# Nanobody substitutions against a bacterial DUF4186 protein

The target was a bacterial protein containing a DUF4186 domain.

Target sequence: MFTTAQERKNALSKSKFRSRFFLSPEDIEYIKKASWPVIRSHAYDFIAQRVAPKHPENDGRQTPYAGHPVFKAQHATATCCRGCLAKWYGIPKGRMLTRGEVDMVVVAIVEWLEEHVGKNKVLPEKKSENQVPELQATFW

The binder was a nanobody of 116 residues.

Starting sequence: QVQLVESGGGLVRTGGSLRLSCAASGSTGSIASAKWYRQAPGLQREWIATIYYPGFVNYASSVEGRFTGSRENEETVYLYLNNLEPEDTAVYYCEVQFLGEEPSYWGQGTQVTVSS

Modelled complex:
């Protein structure tokens, strides 16, 4: 368990899994259209409904990898499941999160998003050309 | 001046289906999220699904697999209710938050009644 948020951020930056999450241009456009208050409200929803319960559905797999920029932030900040909250935040399994714990988790998510909105100019592999004949039609 | 109207409720037999609609009118932006709730007589209001722009839908476990939410356009969402049971009898409400706006808005509700 880490004694400061900065110590936890430093440890997260050393995780190969956590450090590879980034915001796509579409994620950034979404955040700009929605505004930060709306994004924060969505983060509260996801935490309260999918992570905070005493016995969440699909424990260990509570957070999708795609479909909302908050999900990427949750994986990057280790706020994506109860096991991650226990390991990285010292929040025990077997009880509902307190309001203070939910607030702390949402702050971590929003801070990650704020830090990454301006930095996403280097793309890893190109999933859209190789992996999926996905057309934009499925979203817009 | 923003008005939300739920519609599509009605009387249906066990095993039946309905499509609920929540439509915004007035000077609105695009829907950022639409939350569906229901309230049966004498019970607390129960959250059942939230439809998020651009398309993610989060469901309560009580309805997952039977109910499907979708966004029709920037001002309208649907909730498809399938395999309805008498326990689904309730007034169904939507709460909408728009892109770029903090406050949310509520509709008046639409009655769903499932007979045996």
């Amino acid at each position: 368990m880490f004694t400061t948020a900065q110590e936890r951020k430093n440890a997260l930056s050393k995780s190969k899994f956590r450090s590879r999450f980034f915001l796509s241009p579409e994620d950034i456009e979404y955040i700009k259209k929605a505004s930060w208050p709306v994004i924060r409200s969505h983060a509260y929803d996801f935490i309260a409904q999918r992570v905070a319960p005493k016995h969440p559905e699909n424990d260990g797999r509570q957070t999708p990898y795609a479909g909302h920029p908050v999900f990427k932030a949750q994986h990057a900040t280790a706020t994506c499941c109860r096991g991650c909250l226990a390991k990285w935040y010292g929040i025990p399994k077997g009880r509902m999160l307190t309001r203070g714990e939910v607030d702390m988790v949402v702050v971590a998510i929003v801070e990650w998003l704020e830090e990454h909105v301006g930095k996403n100019k280097v793309l890893p592999e190109k999933k859209s050309e190789n992996q999926v004949p996905e057309l934009q039609a499925t979203f817009w | 001046q923003v008005q939300l109207v739920e519609s599509g409720g009605g009387l249906v037999r066990t095993g039946g289906s309905l499509r609920l609609s929540c439509a915004a009118s007035g000077s609105t932006g695009s829907i950022a999220s639409a939350k569906w709730y229901r309230q049966a007589p004498g019970l607390q209001r129960e959250w059942i699904a939230t439809i998020y722009y651009p398309g993610f839908v989060n469901y309560a476990s009580s309805v997952e697999g039977r109910f499907t939410g979708s966004r029709e356009n920037e001002e309208t969402v649907y909730l498809y209710l399938n395999n309805l049971e008498p326990e689904d009898t309730a007034v169904y409400y939507c709460e909408v938050q728009f892109l770029g706006e903090e406050p949310s808005y509520w509709g008046q509700g639409t009655q769903v009644t499932v007979s045996s």

The site was largely helical, including target Y30, K33, A34, P37, V38, S41, H42, D45, F46, Q49, R50 and F71, with P64, G67 and H68 contributed by a loop. Numbering ran sequentially along each chain and followed no antibody scheme. All structures and outcomes were computed predictions, unconfirmed by experiment.

At the start, the binder's CDR2 loop met target Y30 through Y53 and P54, and the surface around target F46 through Y52, F56 and N58. CDR3 lay along the target from K33 to S41, while K35 of CDR1 formed a salt bridge with target D45. Each mutant was compared with its parent, the best design up to that point.

## Y53S, P54A and L99E

For the mutant combining Y53S, P54A and L99E, the predicted strength of binding grew, and it became the parent.

In CDR2, Y53 had rested against target Y30 and made a backbone hydrogen bond to it. The smaller S53 gave up the packing but still formed a hydrogen bond. A54 kept proline's contact with target Y30 and added target H68. In CDR3, E99 lay against target K33 and A34 as leucine had, now placing an acid near the lysine.

Binder Y52 also gained contact with target H68, and binder F56 settled against target G67 with a hydrogen bond between their backbones. A slimmer, less constrained CDR2 may have fitted the target loop better, although no single substitution could be credited.

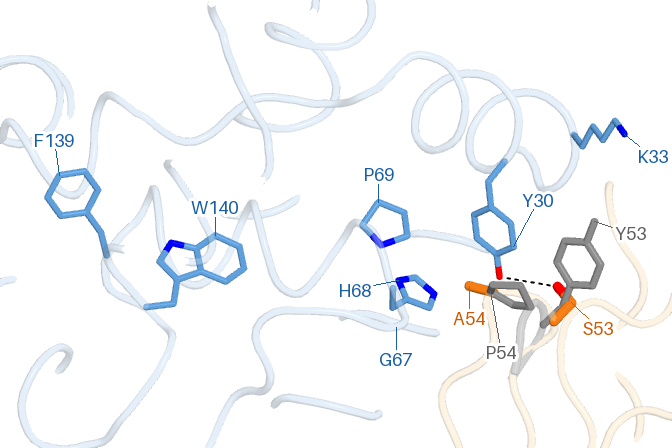
P54A and Y53S near target Y30, G67 and H68, with old side chains in gray, new ones in orange and target residues in blue. In every panel, a dashed line is a polar contact in that particular model; the text counts only contacts that most of the models share.

## Y52S

The calculation for Y52S gave much weaker binding, and the parent was kept. In CDR2, Y52 had pressed against target H42, F46 and H68 while hydrogen bonding to target D45. The mutant could not be placed reliably on the target, so its contacts were unknown. Serine retained a hydroxyl, but probably lacked the reach and surface to replace the ring.

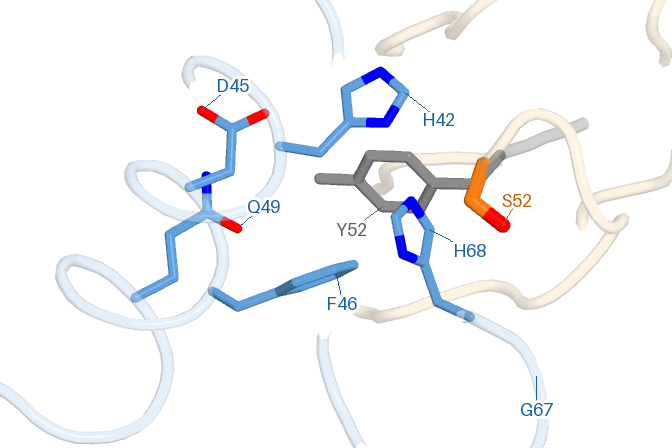
Y52S overlaid on the parent's pose, near target H42, D45, F46 and H68.

## S53Y, E99V and E102D

Against the mutant carrying S53Y, E99V and E102D, the parent was predicted to remain by far the better binder. S53 in CDR2 had hydrogen bonded to target Y30. In CDR3, E99 had touched target K33 and A34, and E102 had touched target P37. No dependable complex emerged. Since the starting design had accommodated Y53, the shortened CDR3 side chains were plausible culprits, but neither was isolated.

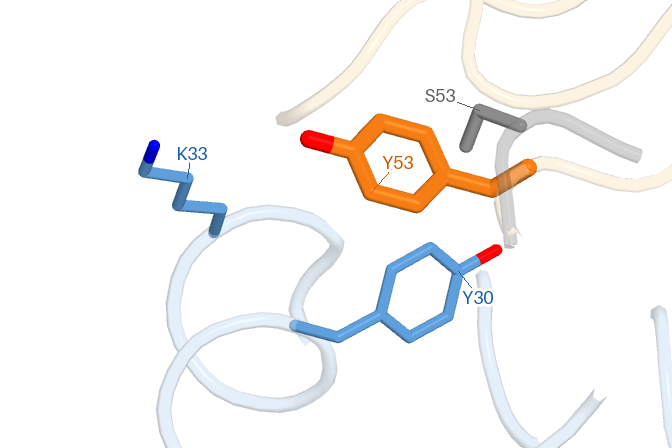
S53Y overlaid on the parent's pose, beside target Y30 and K33.

## S33D

Predicted affinity for S33D was severely compromised. Binder S33, in CDR1, had leaned on target H42, and the mutant had no trustworthy placement. Aspartate would have brought a negative charge near target D45, one helical turn from H42, making repulsion a reasonable explanation.

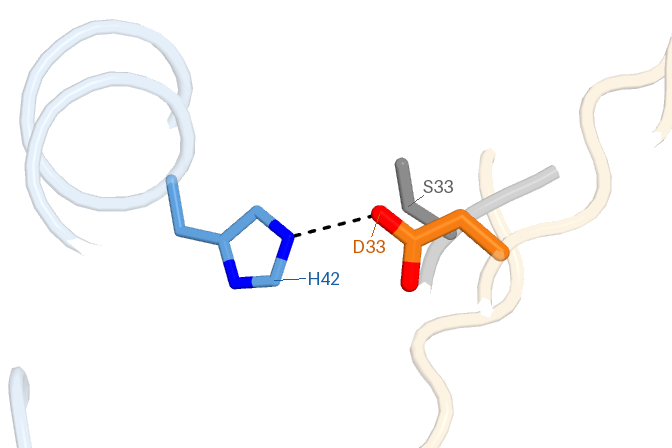
S33D beside target H42.

## G100Y

Modelled binding after G100Y was far worse than that of the parent. The backbone of G100 in CDR3 had hydrogen bonded to the backbone of target A34, whereas the mutant's contacts remained unresolved. Glycine permits close approaches and unusual backbone angles, either of which a bulky tyrosine might have prevented.

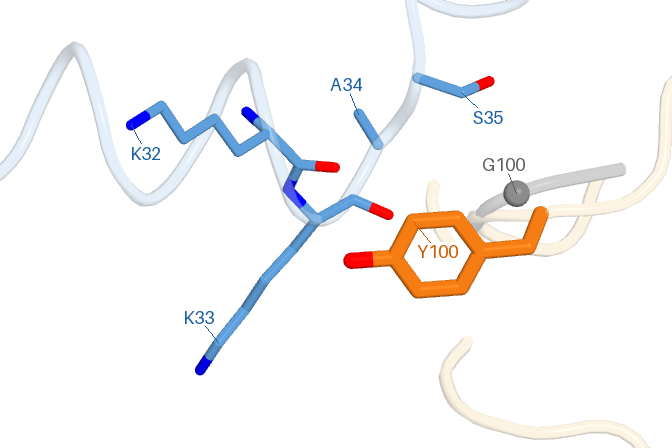
G100Y overlaid on the parent's pose, near target K33, A34 and S35.

## A54Y, G55T and E101M

With A54Y, G55T and E101M together, the computed strength of binding shrank sharply. In CDR2, A54 had contacted target Y30 and H68, and G55 had only grazed target G67. E101 in CDR3 had just brushed target V38. No reliable arrangement was found. Enlarging two adjacent CDR2 residues may have crowded the target loop, though the loss of the CDR3 charge could also have mattered.

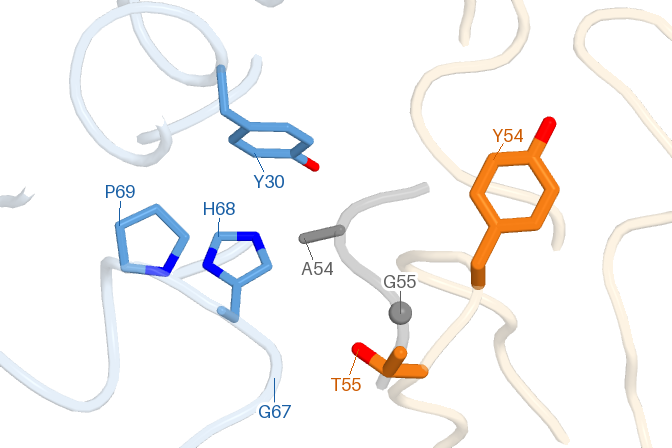
A54Y and G55T overlaid on the parent's pose, near target Y30, G67, H68 and P69.

## Y52L

Much weaker binding was computed for Y52L. Leucine offered a sizeable hydrophobic group at this CDR2 position, yet yielded no convincing complex. Hydrophobicity alone apparently could not replace a flat ring against target H42, F46 and H68 together with a hydrogen bond to target D45.

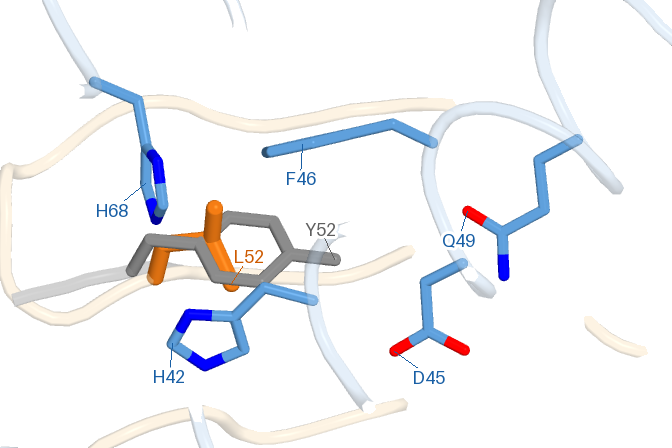
Y52L among target H42, D45, F46 and H68.

## N58Q

Set against N58Q, the parent was expected to be much the better binder. N58 in CDR2 had hydrogen bonded to target Q49 and R50 and rested against the arginine. The mutant's position was uncertain. Glutamine carried the same amide one carbon farther out, which suggested that these bonds depended on exact reach.

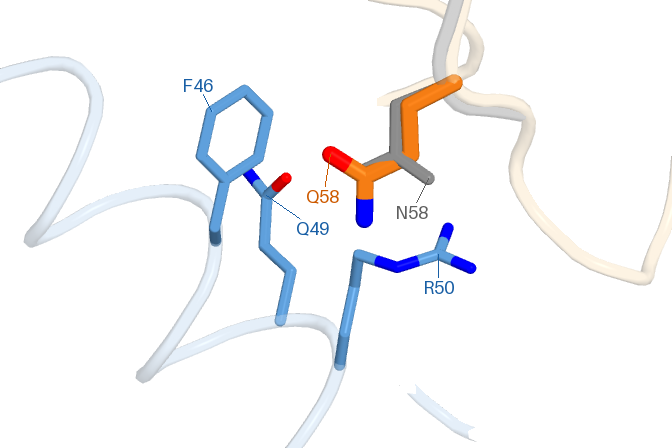
N58Q overlaid on the parent's pose, near target F46, Q49 and R50.

## S33N, Y52F and F56L

For S33N, Y52F and F56L combined, modelled affinity was heavily compromised. Binder S33 in CDR1 had touched target H42. In CDR2, Y52F removed the hydroxyl suited to bonding with target D45, and F56L removed a ring that had nestled among target F46, R50, P64, G67 and F71. Either loss could have been costly, but the mutant gave no credible structure, and the three effects could not be separated.

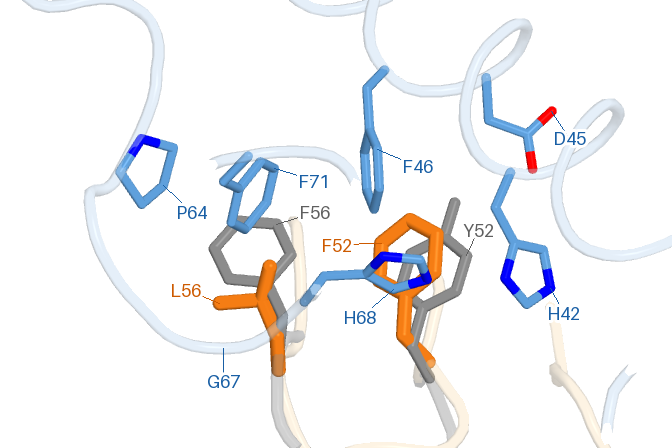
F56L and Y52F overlaid on the parent's pose, near target H42, D45, F46, P64 and F71.

## Q97P

Predicted binding after Q97P fell far below that of the parent. Q97 in CDR3 had lain against target V38 and hydrogen bonded to target S41 and H42. New contacts could not be assigned. Proline had no side-chain amide for those bonds, and its ring may also have distorted the base of the loop.

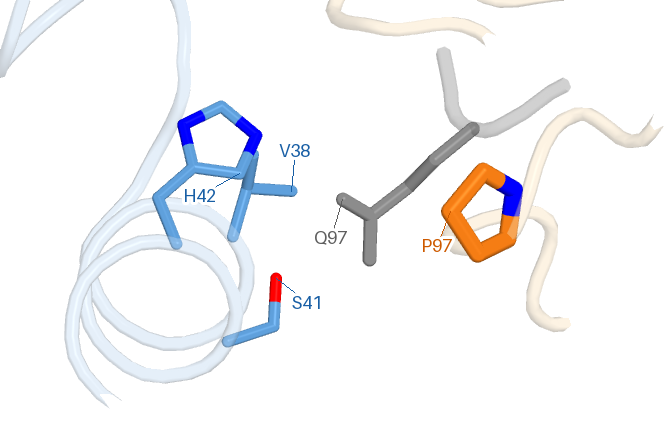
Q97P overlaid on the parent's pose, near target V38, S41 and H42.

## A32F, G55V and G100P

For the mutant with A32F, G55V and G100P, the expected strength of binding dropped steeply. A32 in CDR1 had lightly touched target Y30, V38 and H42, and G55 in CDR2 had skimmed target G67. G100 in CDR3 had made the backbone bond to target A34. The complex was too uncertain to interpret. All three substitutions enlarged small residues, so crowding or altered loop shapes seemed plausible.

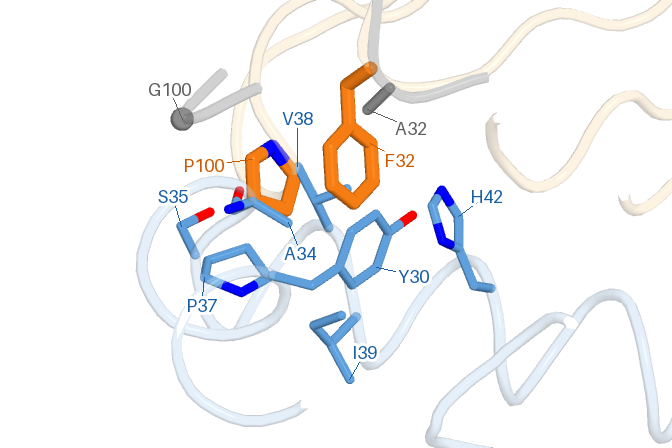
G100P and A32F overlaid on the parent's pose, near target Y30, A34, V38 and H42.

## A54Y

The calculation for A54Y alone gave weaker binding, and the parent again stayed. Alanine at this CDR2 position had contacted target Y30 and H68. Tyrosine kept both, added target G67 and P69, and hydrogen bonded to target D27. However, binder S53 lost its hydrogen bond to target Y30, and binder F56 lost its backbone bond to target G67.

The larger residue thus seemed to gain contacts at its neighbours' expense. The setback was smaller than when G55T and E101M accompanied it, implying that one or both had added to the damage.

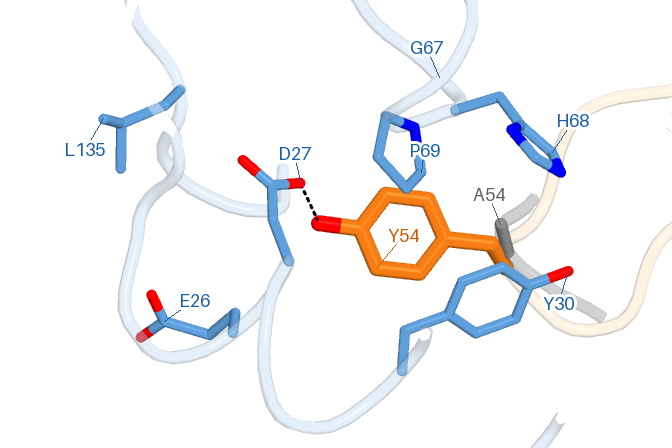
A54Y among target D27, Y30, G67, H68 and P69.

## Y52E

Compared with Y52E, the parent was predicted to be the far better binder. The mutant had no well-defined position on the target. Glutamate removed the CDR2 ring that had met target H42, F46 and H68, and probably set a negative charge beside target D45. Because uncharged serine and leucine had also fared badly, loss of tyrosine's own interactions was the simplest shared explanation.

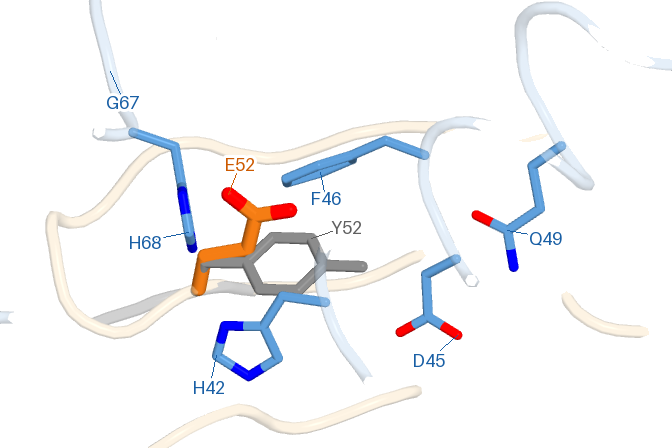
Y52E overlaid on the parent's pose, near target H42, D45, F46 and H68.

## S33R

Predicted affinity for S33R improved, and this mutant became the parent. Serine in CDR1 had simply touched target H42. Arginine preserved that contact, hydrogen bonded to target S41, and lay against target D45, forming a salt bridge with it. Its length and positive charge appeared to suit this acidic spot, consistent with the opposite result for aspartate.

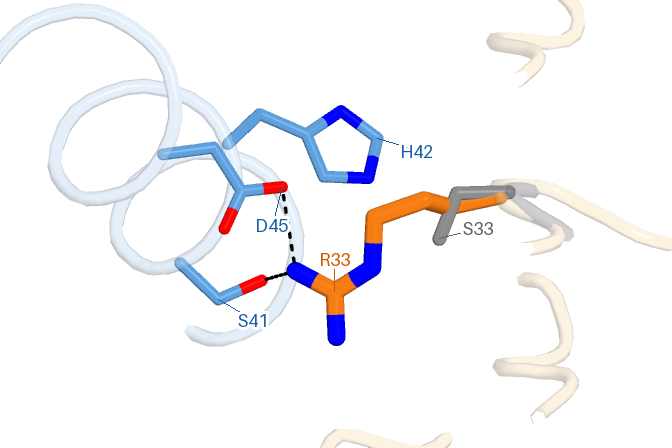
S33R beside target S41, H42 and D45.

## E99G

Computed binding after E99G was far worse than that of the new parent, which was retained. E99 in CDR3 had rested on target K33 and A34, and no secure placement was obtained for the mutant. Glycine removed both the packing surface and the charge, and next to binder G100 it may have made the loop too flexible.

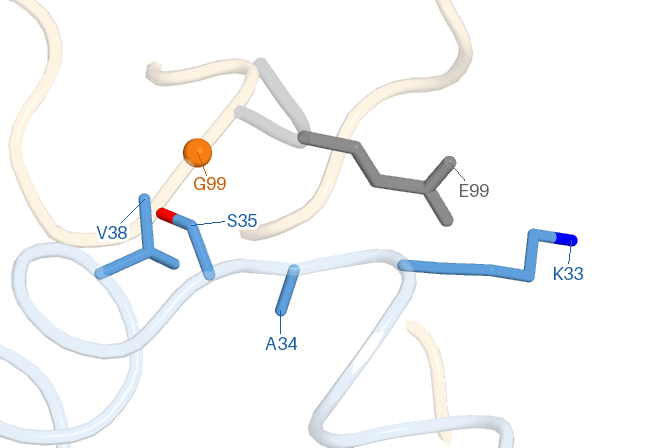
E99G overlaid on the parent's pose, near target K33, A34, S35 and V38.

## The design with S33R, Y53S, P54A and L99E

The best design overall carried S33R, Y53S, P54A and L99E. It was predicted to bind far better than the starting nanobody, with moderate confidence in the modelled interface.

Final sequence: QVQLVESGGGLVRTGGSLRLSCAASGSTGSIARAKWYRQAPGLQREWIATIYSAGFVNYASSVEGRFTGSRENEETVYLYLNNLEPEDTAVYYCEVQFEGEEPSYWGQGTQVTVSS

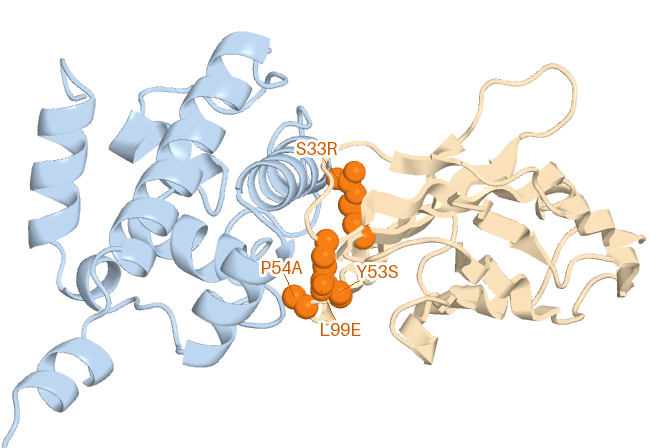
The whole final complex, with the target in pale blue, the binder in pale orange and side chains that differ from the start as orange spheres.

## What the target wanted from a binder

Around target D45, the predictions favored positive charge from binder R33 and K35, together with tyrosine at binder position 52 for both ring packing and a hydrogen bond. Elsewhere in CDR2, they favored small residues at 53 and 54 beside target Y30, phenylalanine at 56 against target F46 and the nearby loop, and asparagine at 58 for target Q49 and R50. The preferences at 53 and 56 rested only on contacts and combined substitutions.

In CDR3, the favored arrangement had glutamine at 97 for target S41 and H42, a side chain such as glutamate at 99 to cover target K33 and A34, and glycine at 100 for the backbone bond.

On the binder, the predictions argued against aspartate at 33, replacing Y52, bulk at 54, lengthening N58, proline at 97, stripping the side chain from 99 and enlarging G100. Added contacts appeared to help when the surrounding hydrogen bonds survived.